The target was an HDOD domain-containing protein from Campylobacterales.

Target sequence: MQEYLTNTINTFNEDSKINKIVYNIITVIKTTHDYESAINLIKQNNIKLEDIVSRSIRLPLADLIHLADLMILKKGNK

Starting antibody Fv, numbered sequentially along each chain: VH: QVQLQQSGAELVKPGASVKLSCKASGYTFISRAMQWVKQRPGQGLEWIGEIEPFKGTTNYNQKFKGKATLTVDTSSSTAYMQLSSLTSEDSAVYYCANLGVYFSYWGQGTTLTVSS VL: DVVMTQTPLSLPVSLGDQASISCRSSQSLVLGNGEIYLHWYLQKPGQSPKLLIYKVSNRASGVPDRFSGSGSGTDFTLKISRVEAEDLGVYFCSQLLNERWTFGGGTKLEIK

A model of the two together, with the target as the first chain:
Amino acid sequence: MQEYLTNTINTFNEDSKINKIVYNIITVIKTTHDYESAINLIKQNNIKLEDIVSRSIRLPLADLIHLADLMILKKGNK
Amino acid sequence: QVQLQQSGAELVKPGASVKLSCKASGYTFISRAMQWVKQRPGQGLEWIGEIEPFKGTTNYNQKFKGKATLTVDTSSSTAYMQLSSLTSEDSAVYYCANLGVYFSYWGQGTTLTVSS
Amino acid sequence: DVVMTQTPLSLPVSLGDQASISCRSSQSLVLGNGEIYLHWYLQKPGQSPKLLIYKVSNRASGVPDRFSGSGSGTDFTLKISRVEAEDLGVYFCSQLLNERWTFGGGTKLEIK
Repeated sequence: MQEYLTNTINTFNEDSKINKIVYNIITVIKTTHDYESAINLIKQNNIKLEDIVSRSIRLPLADLIHLADLMILKKGNK
Repeated sequence: QVQLQQSGAELVKPGASVKLSCKASGYTFISRAMQWVKQRPGQGLEWIGEIEPFKGTTNYNQKFKGKATLTVDTSSSTAYMQLSSLTSEDSAVYYCANLGVYFSYWGQGTTLTVSS
Repeated sequence: DVVMTQTPLSLPVSLGDQASISCRSSQSLVLGNGEIYLHWYLQKPGQSPKLLIYKVSNRASGVPDRFSGSGSGTDFTLKISRVEAEDLGVYFCSQLLNERWTFGGGTKLEIK
């Protein structure tokens, strides 16, 4: 029982941290259309594309697809 | 190194149109919006608008709707601004720029002189 | 649109003096995520503008530490602790609230 509660609290805290970072990334895209800076923030914070997709209700679908395409391109250049 | 190379100075007559160009290199052209900025002597910087080159979507300052038309050619990594129905108030230096949260890259500017 | 008001319009100084430039916005620049996209640029004579300070207080690459920015809400300040000859030019603040860039009117830094 206590181990389950501890794990649930830790998961919630990690989700809150990821939410803050992802919303910053989305704001950079929406305000400047600067996908380079957004991708750098993703890399610096080890954000997964799935974390962005799950939180991207505020980002138009075309912008999300463009981000995903650019991340694939840059990963291939890694 | 990001470079924005703008077309040369223009001398045009009132009522004409002109198309200014901005060739980008040193970054993935479709990954950044291109902004255009006007600077008249003795006046500050005025943001004209931007074009997002992946979708071709434009966002104009209301003052420049009908005056400026922004386009891109992604195959040549070049942005364009057409200015129509020119008057002496359009005489200025025009910049293309990548304006971001963490950086800015500016072209060298194009001087437009509208003179009869 | 967000109006950016800079003061002074002209700032004559002696080399080695401290300079202070004010930028005031017509509305708060604090975004929902707590970020403030208030930037400072220097345009030296005959050159295009160059970024000095981004997000209120962060120096851009290669900018000397004698430049500092501060402020929040609607009131922002750029300080130069010891003015040097290469600091001459016009300083602009900028913001991009609502996906629209607006600039302050500029402050010309000049030697007495």

Nothing here was measured, and all the structures and outcomes came from computational prediction.

The first trial combined heavy p.Ala33His/light p.Glu99His, and the pair seemed to hurt predicted binding. Heavy Ala33, in CDR-H1, had made a backbone-to-backbone hydrogen bond with target His33, while light Glu99, in CDR-L3, had only grazed target Lys30, Thr31 and His33. The variant could not be placed reliably on the target. A bulky ring at heavy 33 may have obstructed the close backbone approach, but the two mutations were not tested separately.

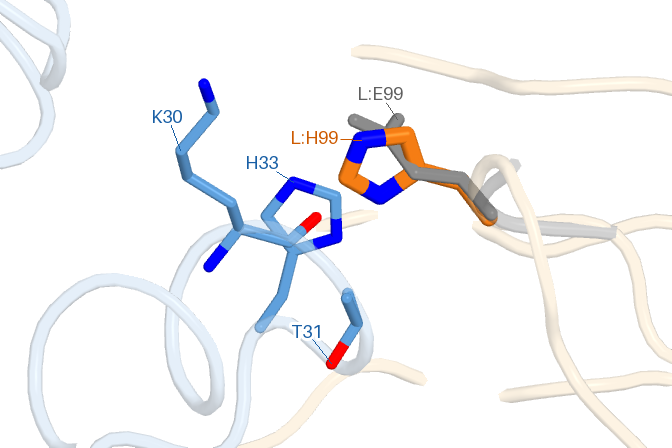
Light p.Glu99His laid onto the earlier pose, with the old side chain in gray, the new one in orange, and target Lys30, Thr31 and His33 in blue. These views use one predicted model apiece and draw its polar contacts as dashes; the text goes by what most predictions agree on, which may be fewer bonds.

After heavy p.Ala33Gly/p.Glu52Asp, the binder showed a predicted gain in affinity and became the running best. Heavy Gly33 kept the backbone bond to target His33, and heavy Asp52, in CDR-H2, still rested against that histidine. Light Glu35 and Trp101 picked up contacts with target Asn24 and Thr32, respectively, although heavy Ile30 left target Leu70 and heavy Arg32 lost its salt bridge to target Asp34. Smaller side chains may have let the antibody settle differently, but neither mutation could be credited alone.

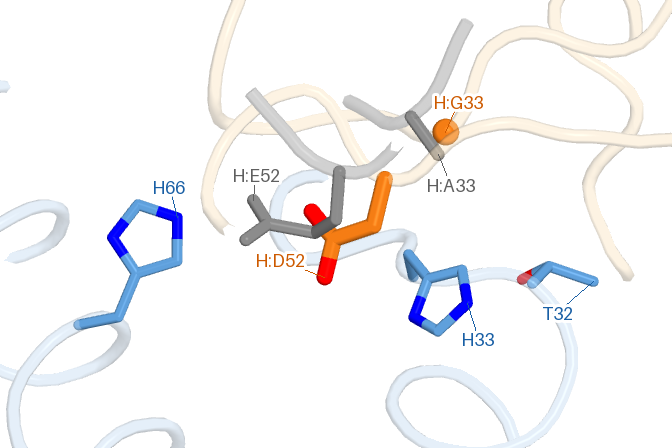
Heavy p.Ala33Gly/p.Glu52Asp with target Thr32, His33 and His66.

The modelled outcome of heavy p.Ser31Arg was essentially no change, so the serine stayed. In CDR-H1, it had hydrogen-bonded to target Glu36 and touched both Glu36 and Leu70. Arginine kept only the backbone bond to target Tyr35, and its heavy-chain neighbors lost contacts too. New hydrogen bonds from heavy Asp52 to target Tyr35 and from light Tyr37 to target Thr27 may have offset those losses.

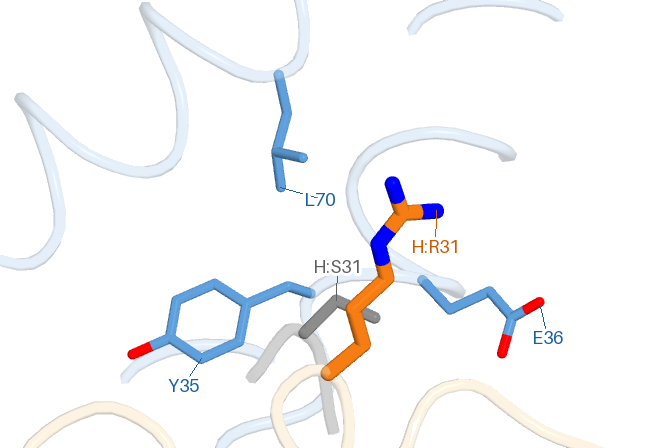
Heavy p.Ser31Arg with target Tyr35, Glu36 and Leu70.

Next door, heavy p.Arg32Ser was predicted to be strongly destabilizing for binding. The arginine had lain against target Glu36, and without it no dependable complex emerged. Even with its salt bridge absent from the running best, a long, positive side chain probably suited the acidic patch formed by target Asp34 and Glu36. Serine offered neither reach nor charge.

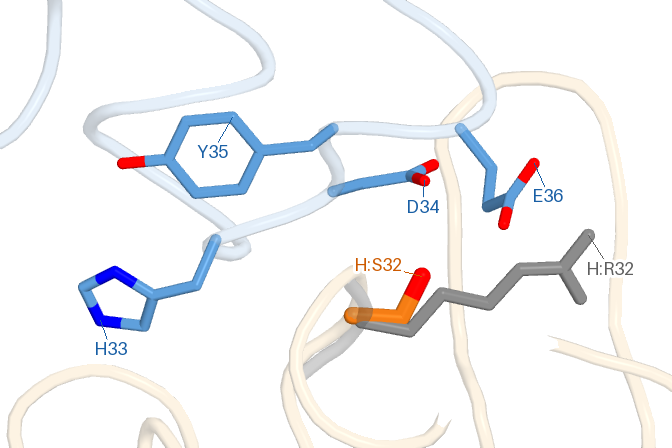
Heavy p.Arg32Ser laid onto the earlier pose, with target His33, Asp34, Tyr35 and Glu36.

Heavy p.Gly33Lys gave what was probably a much worse binder, according to the model. The glycine had bonded to target His33 through its backbone, whereas the lysine variant had no convincing binding mode. Where two main chains meet this closely, a long, charged side chain likely has nowhere to go.

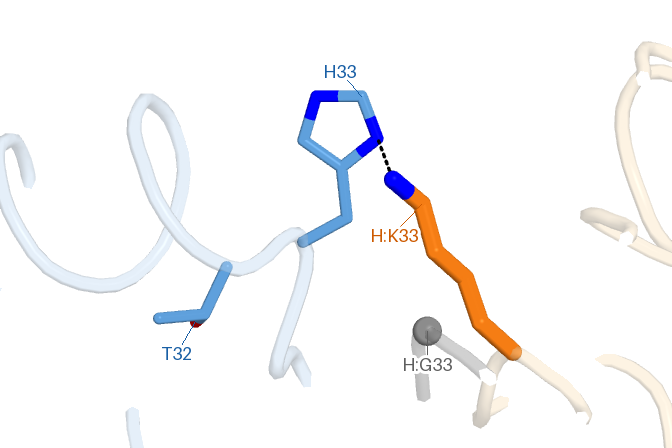
Heavy p.Gly33Lys with target Thr32 and His33.

The computed interface after heavy p.Ser31Tyr was plausibly less stable. Serine had fitted against target Tyr35, Glu36 and Leu70, but with tyrosine the antibody's position became uncertain. Size alone was a poor explanation, since arginine had been tolerated. A rigid ring may have been harder to accommodate than a flexible chain.

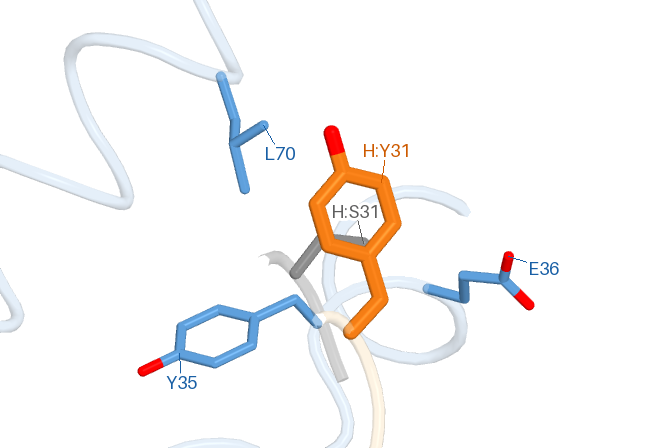
Heavy p.Ser31Tyr with target Tyr35, Glu36 and Leu70.

In CDR-H3, heavy p.Tyr102Asn appeared to weaken predicted binding. The tyrosine had covered target Val28, Ser37 and Leu41, a largely nonpolar patch well suited to an aromatic ring. The variant yielded no trustworthy arrangement to inspect, but a short, polar asparagine presumably could not cover the same surface.

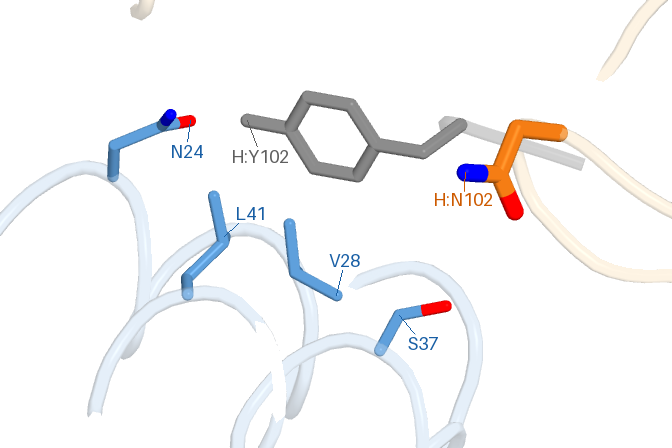
Heavy p.Tyr102Asn with target Asn24, Val28, Ser37 and Leu41.

With heavy p.Arg32Val/p.Phe103Tyr, predicted affinity fell far below that of the running best. Heavy Arg32 had contacted target Glu36, and heavy Phe103, in CDR-H3, had leaned on target Asp34. The model could not settle on a complex. Losing the arginine might have been enough, given the earlier serine result, so this trial said little about tyrosine at heavy 103.

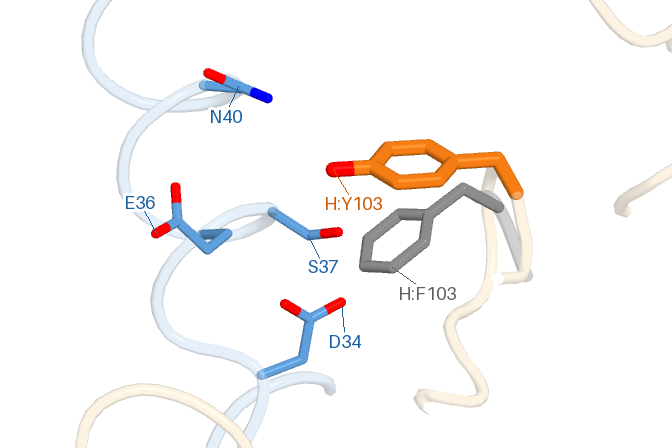
Heavy p.Phe103Tyr laid onto the earlier pose, with target Asp34, Glu36, Ser37 and Asn40.

For modelled engagement of the target, heavy p.Asp52His meant a large loss. Aspartate had sat against target His33, and the histidine variant could not be positioned with any certainty. A carboxylate may be a better neighbor for that imidazole than another imidazole, though there were no new contacts to check this against.

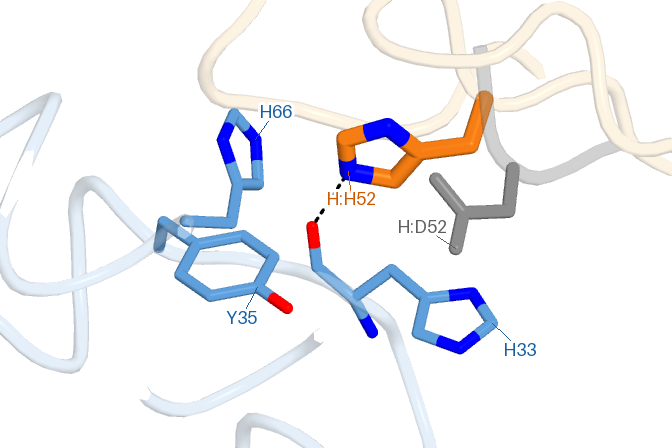
Heavy p.Asp52His with target His33, Tyr35 and His66.

Heavy p.Ile30Thr, in CDR-H1, was predicted to stabilize binding and was carried forward. Isoleucine had pressed its side chain against target His66 while hydrogen-bonding to it through the backbone. Threonine kept only the backbone bond, so the contacts did not explain the gain. A smaller, more polar residue may simply have been more comfortable beside the histidine.

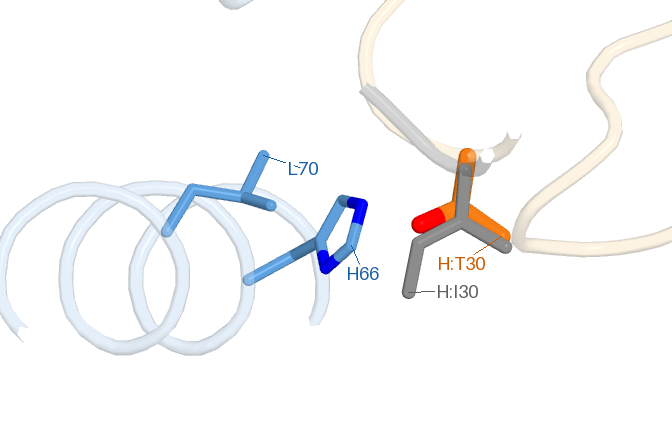
Heavy p.Ile30Thr with target His66 and Leu70.

Heavy p.Phe103Asn produced a probably better binder in the prediction, and it became the running best. Phenylalanine had put a nonpolar ring against the charged target Asp34, whereas asparagine hydrogen-bonded to target Ser37. Heavy Arg32 also regained its salt bridge to Asp34, heavy Thr30 added a side-chain hydrogen bond to target His66, and heavy Glu50 met target Thr32. Swapping the ring for a small amide likely let this polar region find better partners.

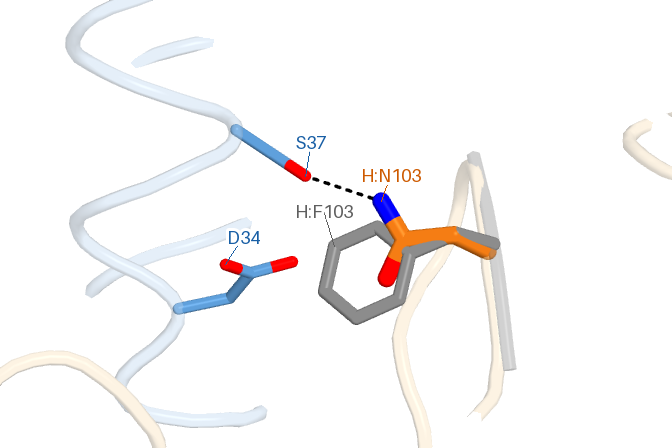
Heavy p.Phe103Asn with target Asp34 and Ser37.

Heavy p.Ser31Tyr was tried again on this background, and the modelled interface was plausibly far less stable. Tyrosine kept the backbone bond to target Tyr35 and touched target Glu36, Leu70 and Lys74, but it gave up serine's backbone and side-chain hydrogen bonds to Glu36. Heavy Thr30 also lost its bonds to target His66, and heavy Arg32 came off Glu36. The ring seemed to displace CDR-H1. Arginine had shed similar contacts earlier, but it had brought new hydrogen bonds elsewhere, and tyrosine did not.

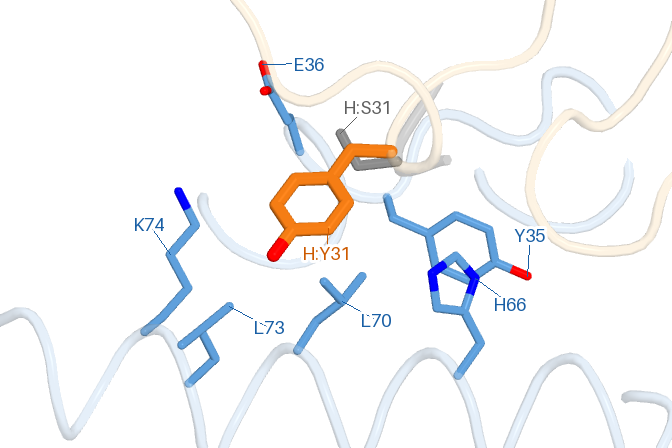
Heavy p.Ser31Tyr with target Tyr35, Glu36, His66, Leu70, Leu73 and Lys74.

In CDR-L1, light p.Glu35Asn looked harmful to predicted binding. Glutamate had lain against target Asn24 and hydrogen-bonded to it, while the shorter, neutral asparagine only brushed Asn24 and nearby Lys20. Across the interface, heavy Ser31 and Gly33 lost their backbone bonds to target Glu36 and Thr32, respectively, and heavy Glu50 left Thr32. The glutamate's reach may therefore have helped to orient the whole Fv.

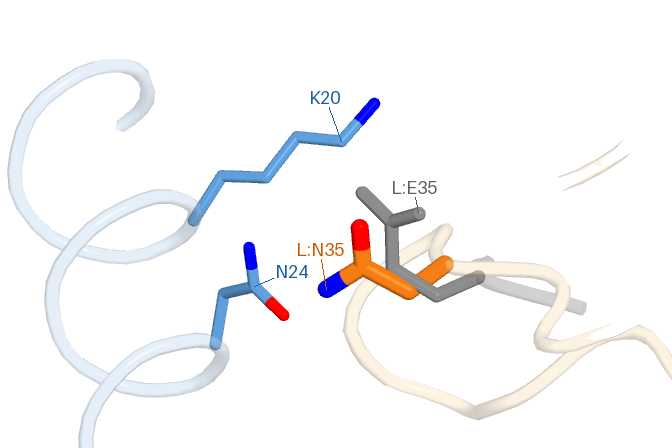
Light p.Glu35Asn with target Lys20 and Asn24.

After light p.Leu96Tyr, in CDR-L3, the binder showed a computed loss in affinity relative to the running best. Leucine had nestled against target Thr31 and Thr32. Tyrosine stayed on Thr31 and hydrogen-bonded to its backbone, but no longer touched Thr32. Meanwhile heavy Glu50 lost both its contact with target Thr32 and its hydrogen bond to target His33, and light Glu99 left Thr31. The new bond apparently did not repay what the larger ring disturbed.

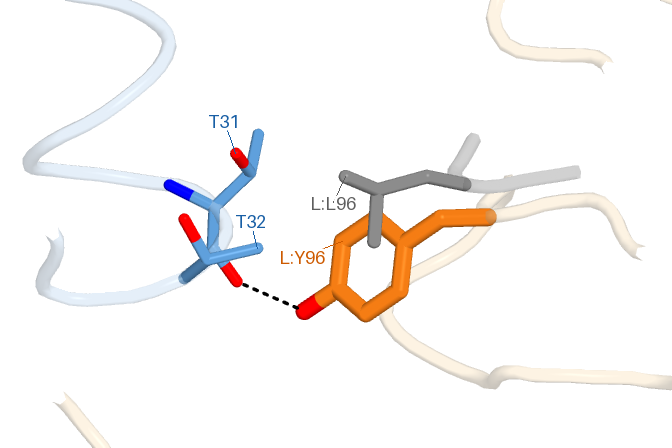
Light p.Leu96Tyr with target Thr31 and Thr32.

Light p.Glu99Asp made no real difference to predicted engagement of the target and was not kept. Either acid rested against target Thr31. Light Leu96 lost its own contact with that threonine, and heavy Glu50 slipped off target Thr32, at no evident cost. The exact length of this acidic side chain seemed unimportant.

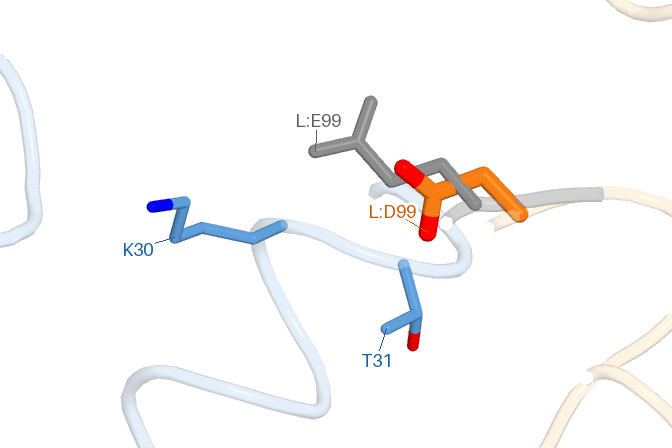
Light p.Glu99Asp with target Lys30 and Thr31.

The predicted verdict on heavy p.Asp52Leu was that it destabilized binding. Aspartate had been close to the like-charged target Asp63, and leucine removed that pairing while still touching target His33. Heavy Phe54 and light Tyr37 gained contacts, but heavy Thr30 lost its side-chain bond to target His66, and heavy Gly33 and Glu50 lost their hold on target Thr32. Any relief of repulsion was apparently outweighed by a poorer fit among these polar groups.

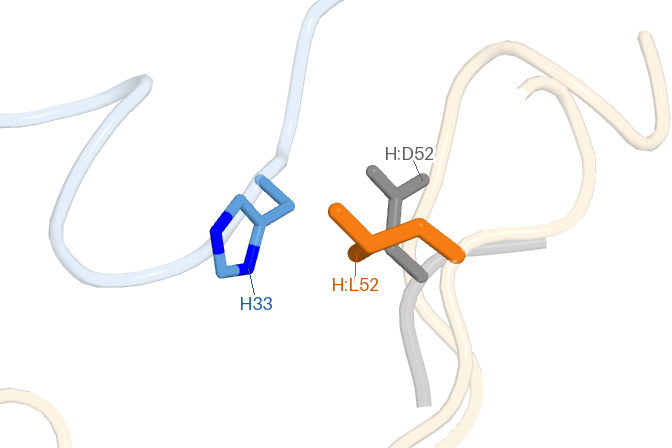
Heavy p.Asp52Leu with target His33.

A repeat of heavy p.Asp52His, now on the updated running best, gave what the model rated as probably a worse binder. Histidine remained against target His33, avoided the like-charge pairing with target Asp63, and added packing and a hydrogen bond to target Tyr35. Heavy Glu50 gained packing on target His33, and only heavy Phe54's contact with target Ala62 disappeared. Those contacts did not explain the decline, although every replacement for the aspartate pointed toward a preference for an acid here.

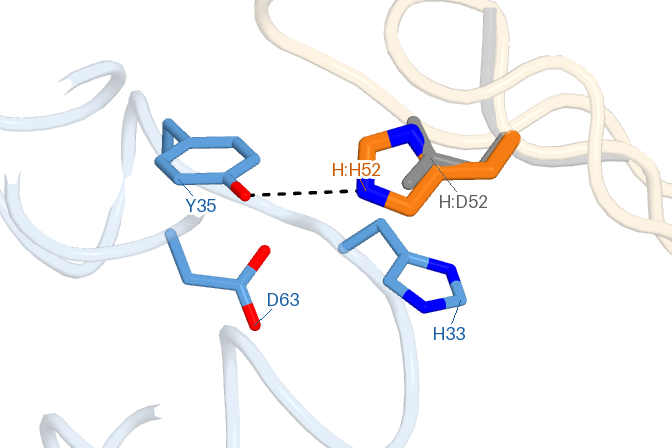
Heavy p.Asp52His with target His33, Tyr35 and Asp63.

With heavy p.Arg32Pro, the predicted interface was plausibly much less stable. Arginine had formed a salt bridge with target Asp34 and lain along target Glu36, and the proline variant had no credible placement. Like serine and valine, proline removed the positive charge. It may also have distorted the backbone between heavy Ser31 and Gly33, both of which bonded to the target's main chain.

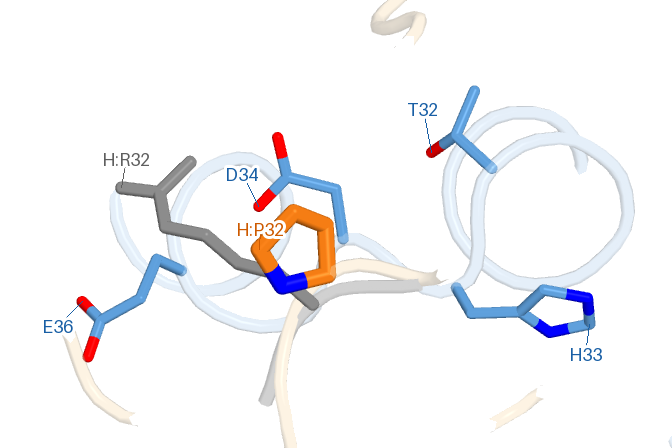
Heavy p.Arg32Pro with target Thr32, His33, Asp34 and Glu36.

The best design overall carried heavy p.Ile30Thr/p.Ala33Gly/p.Glu52Asp/p.Phe103Asn and an unchanged light chain. It was predicted to bind far better than the starting antibody, with a confidently modelled interface.

Final sequence: VH: QVQLQQSGAELVKPGASVKLSCKASGYTFTSRGMQWVKQRPGQGLEWIGEIDPFKGTTNYNQKFKGKATLTVDTSSSTAYMQLSSLTSEDSAVYYCANLGVYNSYWGQGTTLTVSS VL: DVVMTQTPLSLPVSLGDQASISCRSSQSLVLGNGEIYLHWYLQKPGQSPKLLIYKVSNRASGVPDRFSGSGSGTDFTLKISRVEAEDLGVYFCSQLLNERWTFGGGTKLEIK

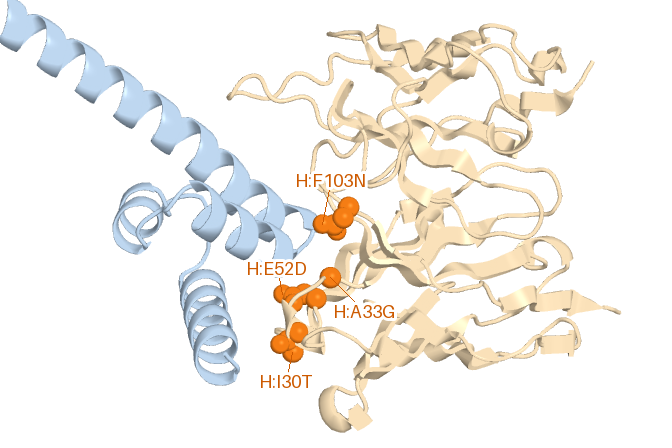
The whole final complex, with the target in pale blue, the binder in pale orange, and the side chains that differ from the start as orange spheres.

Overall, the predictions favored a binder that laid its CDR-H1 backbone along target Thr32 to Glu36. That went with glycine at heavy 33 and serine at heavy 31, where arginine was tolerated on an earlier background. Between them, heavy 32 needed its long, positive arginine facing target Asp34 and Glu36. Small polar residues were favored around this core: threonine at heavy 30 for target His66, asparagine at heavy 103 for target Ser37, and aspartate at heavy 52 beside target His33. Heavy Glu50, Phe54 and Lys55 contacted target His33, His66 and Asp63, respectively, but were never varied.

Nonpolar packing was favored where heavy Tyr102 covered target Val28 and Leu41 and where light Leu96 met target Thr31 and Thr32. Light 35 did better with a glutamate long enough to reach target Asn24, while light 99 accepted either acid. The predictions argued against tyrosine at heavy 31 or light 96, a long side chain at heavy 33, and removing the charge at heavy 32 or 52, the ring at heavy 102 or the reach of light 35.